The target is an EfeO-type cupredoxin-like domain-containing protein from Pseudomonadota.

Target sequence: MTCVLLSPLAQAGKPVVEINIKQHLFEPSEITIPANTKIKLRIHNLDATPEEFESWELNREKVIMGNSTGTLFIGPLPPGIYPFFGEFNPKTAQGKVIVE

Starting nanobody, numbered sequentially along the chain: QVQLVESGGGSVQAGGSLRLSCAASGTISSIRKMGWFRQAPGKEREGVAALHTAIGYPYYADSVKGRFTVSLDNAKNTVYLQMNSLKPEDTALYYCAAQRPRSGIFGRPENVNYWGQGTQVTVSA

Predicted starting complex, target first:
Amino acid sequence: MTCVLLSPLAQAGKPVVEINIKQHLFEPSEITIPANTKIKLRIHNLDATPEEFESWELNREKVIMGNSTGTLFIGPLPPGIYPFFGEFNPKTAQGKVIVE
Amino acid sequence: QVQLVESGGGSVQAGGSLRLSCAASGTISSIRKMGWFRQAPGKEREGVAALHTAIGYPYYADSVKGRFTVSLDNAKNTVYLQMNSLKPEDTALYYCAAQRPRSGIFGRPENVNYWGQGTQVTVSA
Repeated sequence: MTCVLLSPLAQAGKPVVEINIKQHLFEPSEITIPANTKIKLRIHNLDATPEEFESWELNREKVIMGNSTGTLFIGPLPPGIYPFFGEFNPKTAQGKVIVE
Repeated sequence: QVQLVESGGGSVQAGGSLRLSCAASGTISSIRKMGWFRQAPGKEREGVAALHTAIGYPYYADSVKGRFTVSLDNAKNTVYLQMNSLKPEDTALYYCAAQRPRSGIFGRPENVNYWGQGTQVTVSA
């Protein structure tokens, strides 16, 4: 008997998108979210060194210490492409949020 | 509203060391990154070393990793650049730089909010 434990009240909250930082890379580096929706980003830093998630277009900046998880909210946003990067490793830690 | 004053530049033989200082004053509580740029003759100004002021985390350009150390004395509002194992290619005007939050990658000059006047470092072969 498959009982789907869909919690409508919990799902009525913000959708969650998960990102890892590993070897100074964002995984995944491209994220698609629906337009006009507030999204919780949960960022797991699997490296031992800190990183700072940063984006002008998202107007967000957050340090995530090594071996730690950071949470931040983005949106609601109109359709578009919103780049982000890691300040401490900007040549490798790059990504974008695609809003459609 | 932030003033940056560099000192400690000079001439040194290759392999030598210098320590640059940058005294900060004004509304320094608004600053999230501080560090150093350099500009060699005929070249673009480039980021060298920076420190995230909230967590005290230093980070460096690849060309200087292991040779340069950036540090901050909060009591004196002074950032330092200890330059060891200097090479002739390190010859440049060195600028102190400071940045507010959410201003983009620190290593790009267009993202810097405050500049010092620059101090010359000359490394002879």

All structures and effects on binding described here are computed by a model, not measured.

## Round 1: Y59W and I105F

What happens when the binder takes two larger side chains, Y59W in CDR2 and I105F in CDR3?

Prediction: Computed binding goes down, and the starting sequence remains the working design. Y59 hydrogen-bonds to target E87 and lies against E87 and F88, whereas W59 meets only P90. F105 keeps the isoleucine's contacts with target F85 and P90 and adds E87, which also gains a salt bridge from binder K33. These gains apparently do not repay the losses at 59.

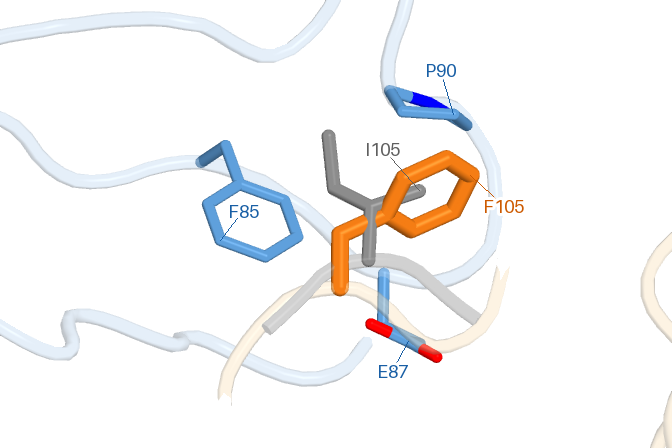
I105F beside target F85, E87 and P90, with the old side chain gray, the new one orange and target residues blue. Dashes in these pictures mark polar contacts in a single prediction; a bond that most other predictions lack is treated as absent in the text.

## Round 2: F106T

How does the binder respond to F106T in CDR3?

Prediction: It is expected to be a much weaker binder, so F106 stays. The backbone of F106 hydrogen-bonds to target E87, and the mutant cannot be placed reliably on the target. Threonine has the same backbone atoms, so the ring may be what holds the loop in position for that bond.

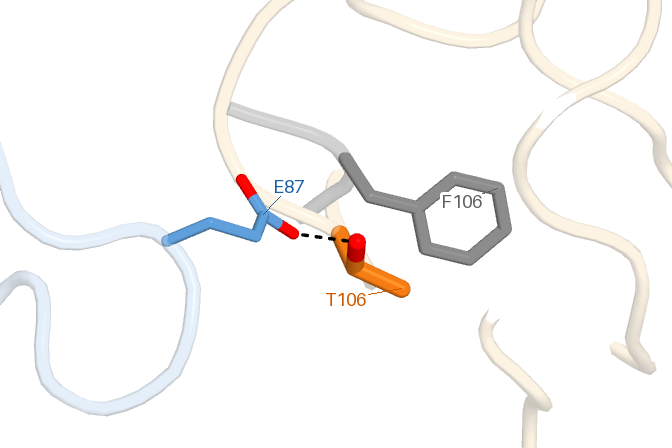
F106T with target E87.

## Round 3: R102Y

What does R102Y, a change from charged to aromatic in CDR3, do?

Prediction: Predicted affinity increases, and R102Y joins the working design. Like arginine, tyrosine lies along target N59, R60 and E61 and makes a backbone hydrogen bond to E61, though the hydrogen bond to N59 is gone. A neutral ring may suit this strand better than a positive charge beside target R60.

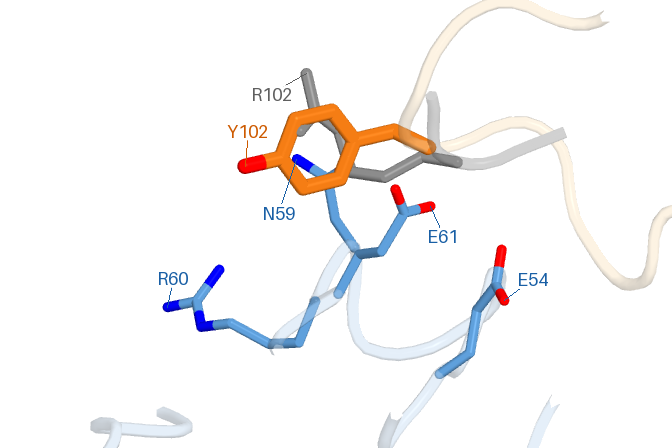
R102Y with target E54, N59, R60 and E61.

## Round 4: S103N and I105T

What follows from pairing S103N with I105T in CDR3?

Prediction: The pair underperforms by a wide margin in silico and is dropped. Position 103 stays marginal, grazing target E54 and W56 instead of E61. T105 keeps target F85 and gains a hydrogen bond to E87, but loses P90. Poorer cover of that nonpolar patch is a plausible cause, although neither mutation is tested alone.

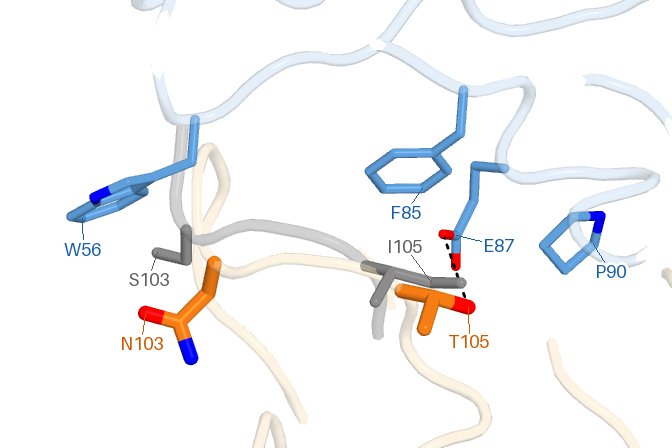
I105T and S103N with target W56, F85, E87 and P90.

## Round 5: G107Q

G107Q puts a side chain on a CDR3 glycine. What is the effect?

Prediction: Computed binding goes up, and the mutation is kept. Glycine has no lasting contact with the target, while glutamine rests against target P90. The added surface against this loop probably accounts for the gain.

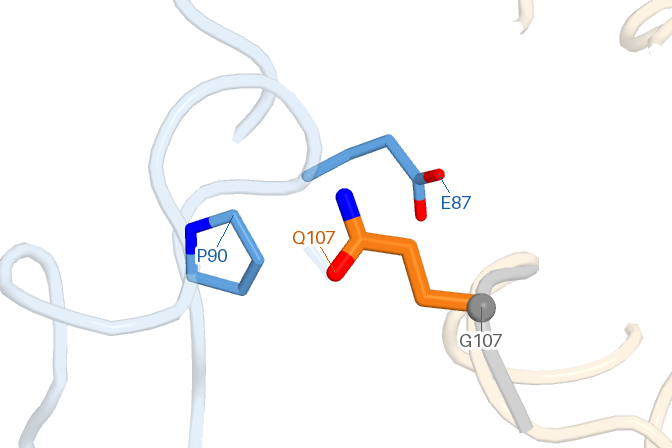
G107Q with target E87 and P90.

## Round 6: I105L and R108Y

How do the CDR3 mutations I105L and R108Y fare together?

Prediction: They outperform the working design in silico, and both are carried forward. L105 retains target F85 and P90 and also reaches E54 and E87, while binder G104 gains a backbone hydrogen bond to E54. R108 only brushes target F85, and Y108 has no consistent partner. The contacts point to a better fit for leucine, but its share cannot be separated from that of R108Y.

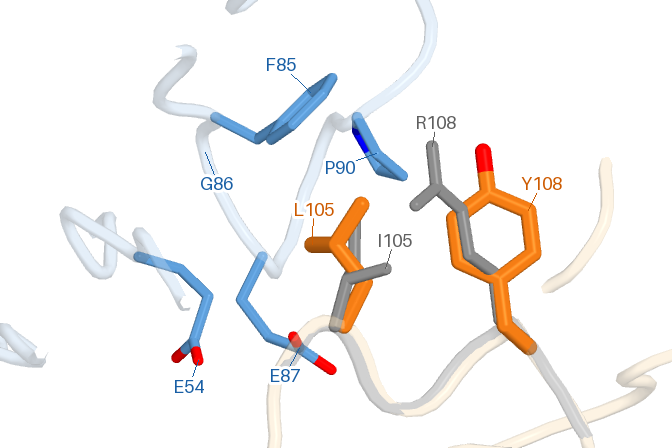
I105L and R108Y with target E54, F85, G86, E87 and P90.

## Round 7: S103L and Q107L

What if CDR3 takes two more leucines, through S103L and Q107L?

Prediction: Predicted affinity decreases, and neither is adopted. S103 lightly touches target E54, W56 and E61, but L103 makes no stable contact. L107 gives up the glutamine's contact with target P90 and merely skims E87. Either loss could matter, and extra hydrophobicity seems of little use without a surface to settle on.

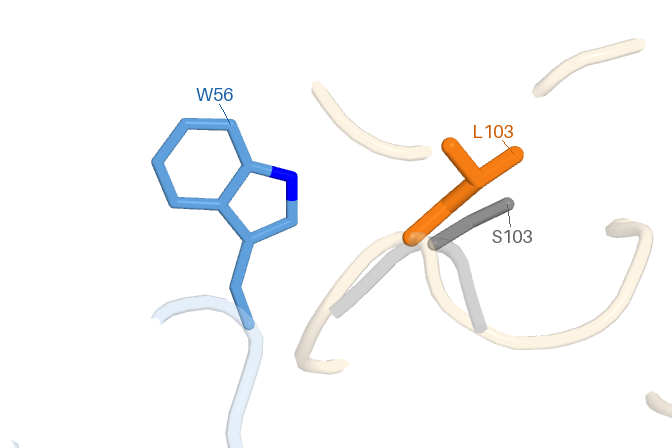
S103L with target W56.

## Round 8: Y59W

What does Y59W do by itself in the current working design?

Prediction: Computed binding falls sharply, so Y59 is retained. No dependable model of the mutant complex emerges. Tryptophan is bulkier and lacks the tyrosine hydroxyl, so it probably cannot reproduce the fit against target E87 and F88, in line with round 1.

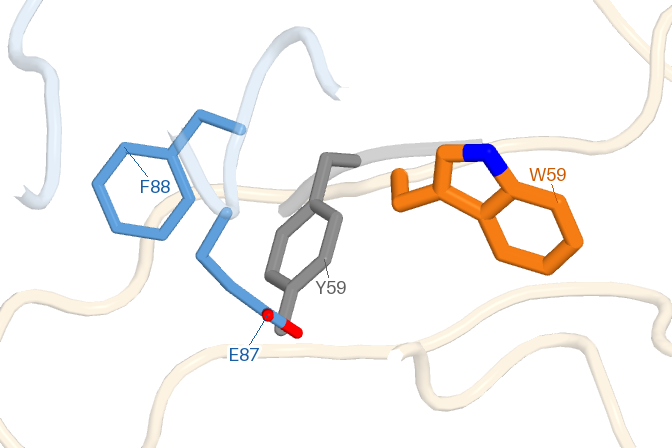
Y59W with target E87 and F88.

## Round 9: S30I and S103R

What comes of combining S30I in CDR1 with S103R in CDR3?

Prediction: This variant is expected to be a stronger binder and becomes the working design. Position 30 has no persistent target contact before or after. R103 lies against target W56, which serine only grazed, and arginine's flat, charged end generally pairs well with aromatic rings. That could explain the gain, but an indirect effect of I30 is also possible.

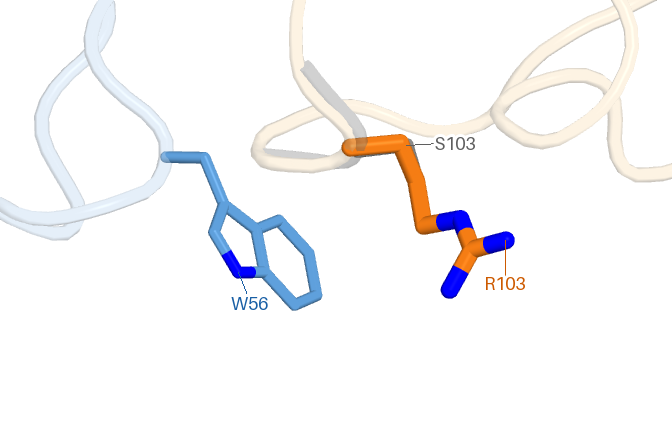
S103R with target W56.

## Round 10: Y57S

How does exchanging a CDR2 ring for a small polar group, Y57S, affect the design?

Prediction: Predicted affinity drops steeply, and the working design keeps Y57. Tyrosine sits against target P50 and F88. With serine, the binder is modelled in a different orientation, where position 57 just reaches target W56. The ring appears to help set how the nanobody docks.

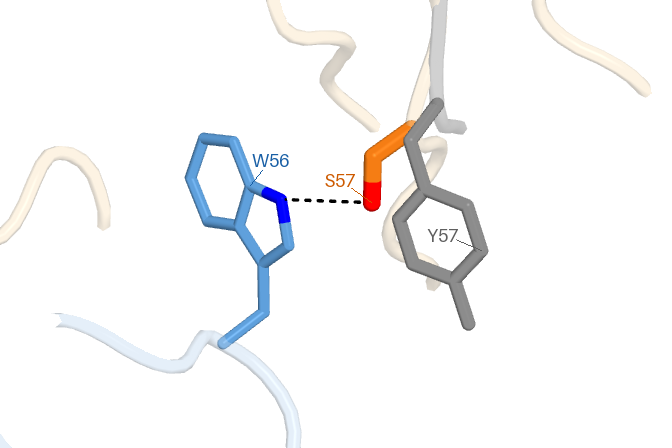
Y57S with target W56, the old binder laid onto the new pose.

## Round 11: I55V and R103S

What results from I55V in CDR2 together with the CDR3 reversion R103S?

Prediction: A far weaker binder is expected, and both mutations are discarded. I55 nestles among target P50, V63, M65 and F88, and R103 meets W56, but the mutant's placement is too uncertain to read contacts from. Earlier designs dock with S103, so suspicion falls on valine underfilling the hydrophobic patch, although this round does not isolate it.

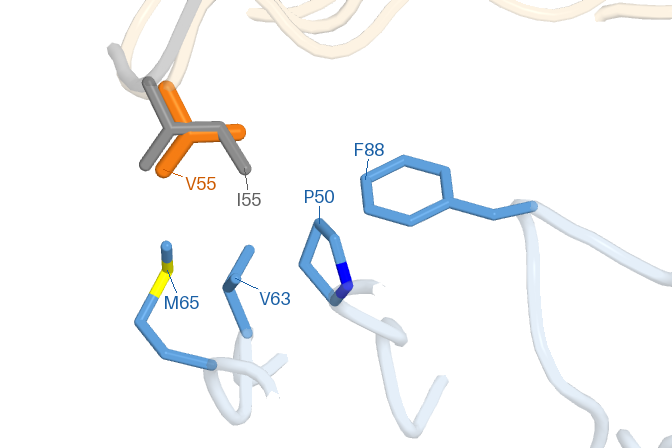
I55V with target P50, V63, M65 and F88.

## Round 12: K33E

K33E reverses a charge in CDR1. How does the design compare?

Prediction: It underperforms heavily in silico, so K33 stays. Lysine forms salt bridges with target E52, E54 and E61. Glutamate still touches target E87, but loses those bridges and brings negative charge close to E52 and E87. Binder H52 also loses its hydrogen bond to E52. Repulsion from this acidic surface is the likely explanation.

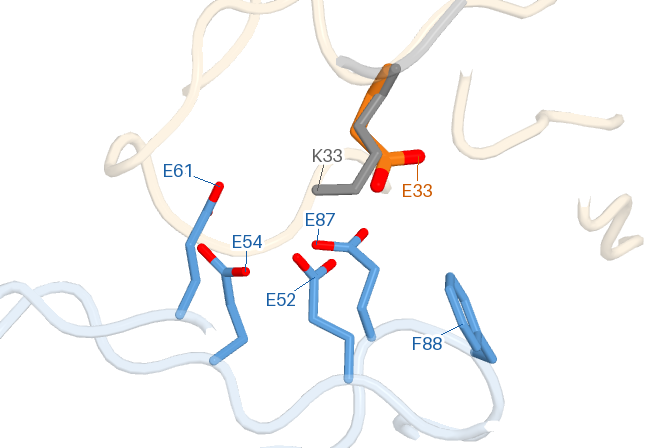
K33E with target E52, E54, E61, E87 and F88.

## Round 13: I55V and F106T

What happens when I55V in CDR2 accompanies F106T in CDR3?

Prediction: Computed binding goes far down, leaving the working design unchanged. I55 covers the hydrophobic patch around target V63, and the F106 backbone bonds to target E87, but the variant yields no trustworthy docking. F106T alone was very damaging in round 2, so this says little about valine at 55.

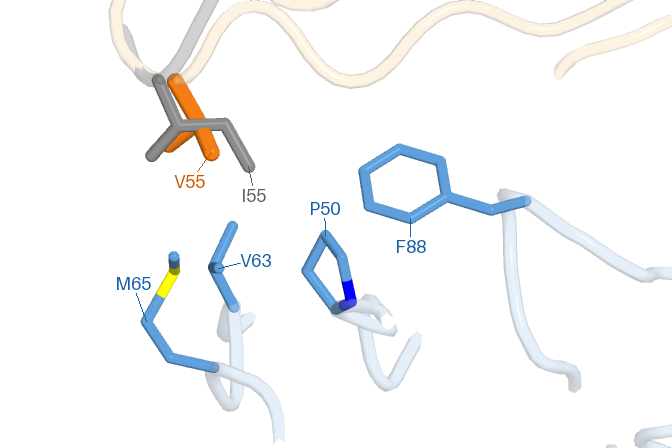
I55V with target P50, V63, M65 and F88, the variant laid onto the earlier design's pose.

## Round 14: H52R

What is the effect of H52R, which adds positive charge to CDR2?

Prediction: Predicted affinity decreases, and H52 is kept. Histidine hydrogen-bonds to target E52 and contacts V63 and F88. Arginine keeps those neighbours and forms salt bridges with E52 and E61, while binder K33 gains one with target E87. These contacts look favorable and do not explain the decline.

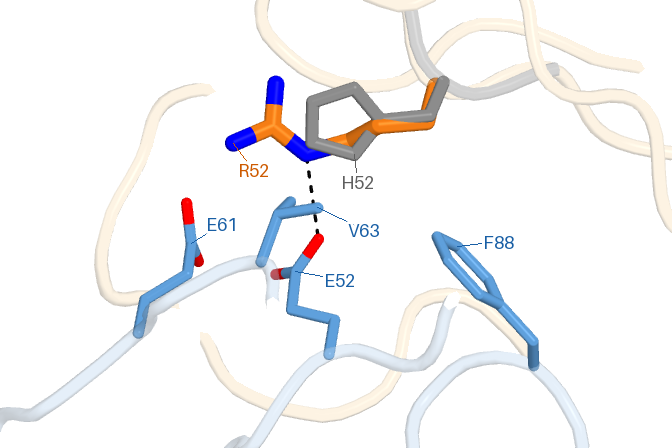
H52R with target E52, E61, V63 and F88.

## Round 15: P101T and F106I

How does the binder fare with P101T and F106I in CDR3?

Prediction: It is expected to bind much more weakly, and neither mutation is taken up. P101 has only a glancing contact with target E61, while F106 makes the backbone bond to E87. The mutant has no reliable bound structure. Losing either proline's rigidity or the aromatic ring could disturb the loop's shape.

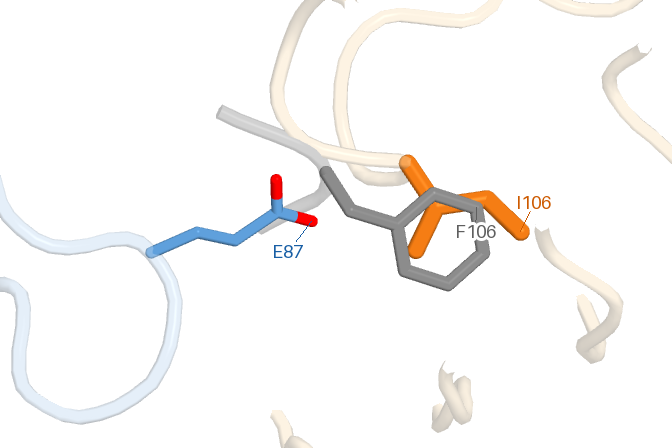
F106I with target E87.

## Round 16: R103Q

What does R103Q, which removes a charge from CDR3, do?

Prediction: Computed binding is about the same, and the working design retains R103. Glutamine trades the arginine's firmer contact with target W56 for light touches on E54, W56 and E61. The arginine therefore seems dispensable, which cautions against crediting it alone for round 9.

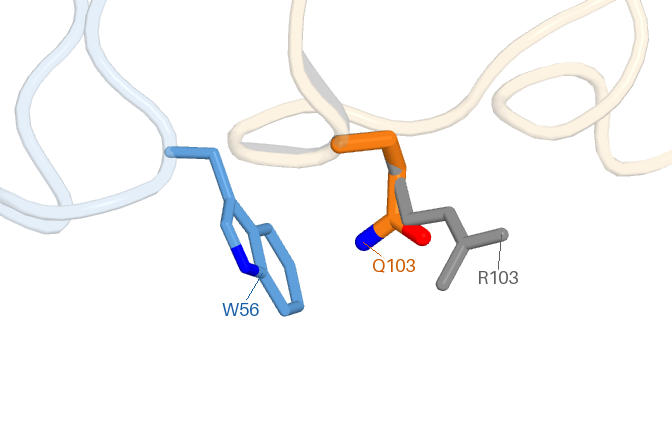
R103Q with target W56.

## The final design

The best design is the one from round 9, carrying S30I, R102Y, S103R, I105L, G107Q and R108Y. Its predicted affinity is far higher than that of the starting nanobody, and its interface is modelled with confidence.

Final sequence: QVQLVESGGGSVQAGGSLRLSCAASGTISIIRKMGWFRQAPGKEREGVAALHTAIGYPYYADSVKGRFTVSLDNAKNTVYLQMNSLKPEDTALYYCAAQRPYRGLFQYPENVNYWGQGTQVTVSA

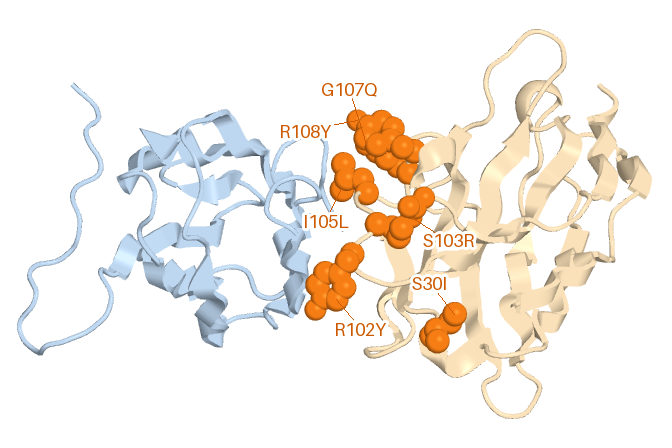
The whole final complex, with the target pale blue, the binder pale orange and side chains that differ from the start as orange spheres.

## What this target wants from a binder

The predictions favor a positive charge at binder position 33, facing target E52, E54 and E61, next to a closely fitted CDR2. There, H52 and Y59 hydrogen-bond to target E52 and E87 respectively, while hydrophobic I55 and aromatic Y57 cover the patch formed by P50, V63, M65 and F88. Framework D62 pairs with target K91, though no mutation tests its importance.

The gains all involve CDR3. The favored loop has tyrosine at 102 along target R60 and E61, leucine at 105 over F85 and P90, phenylalanine at 106 with its backbone bonded to E87, and glutamine at 107 against P90. Position 103 accepts arginine or glutamine. Binder I30 and Y108 arrive with other mutations and have no demonstrated role of their own.

The predictions argue against a negative charge at 33, arginine at 52, serine at 57, tryptophan at 59 and loss of the ring at 106. Valine at 55, threonine at 105 and leucine at 103 or 107 are also suspect, though seen only in pairs. Even on this acidic surface, additional salt bridges do not guarantee better computed binding.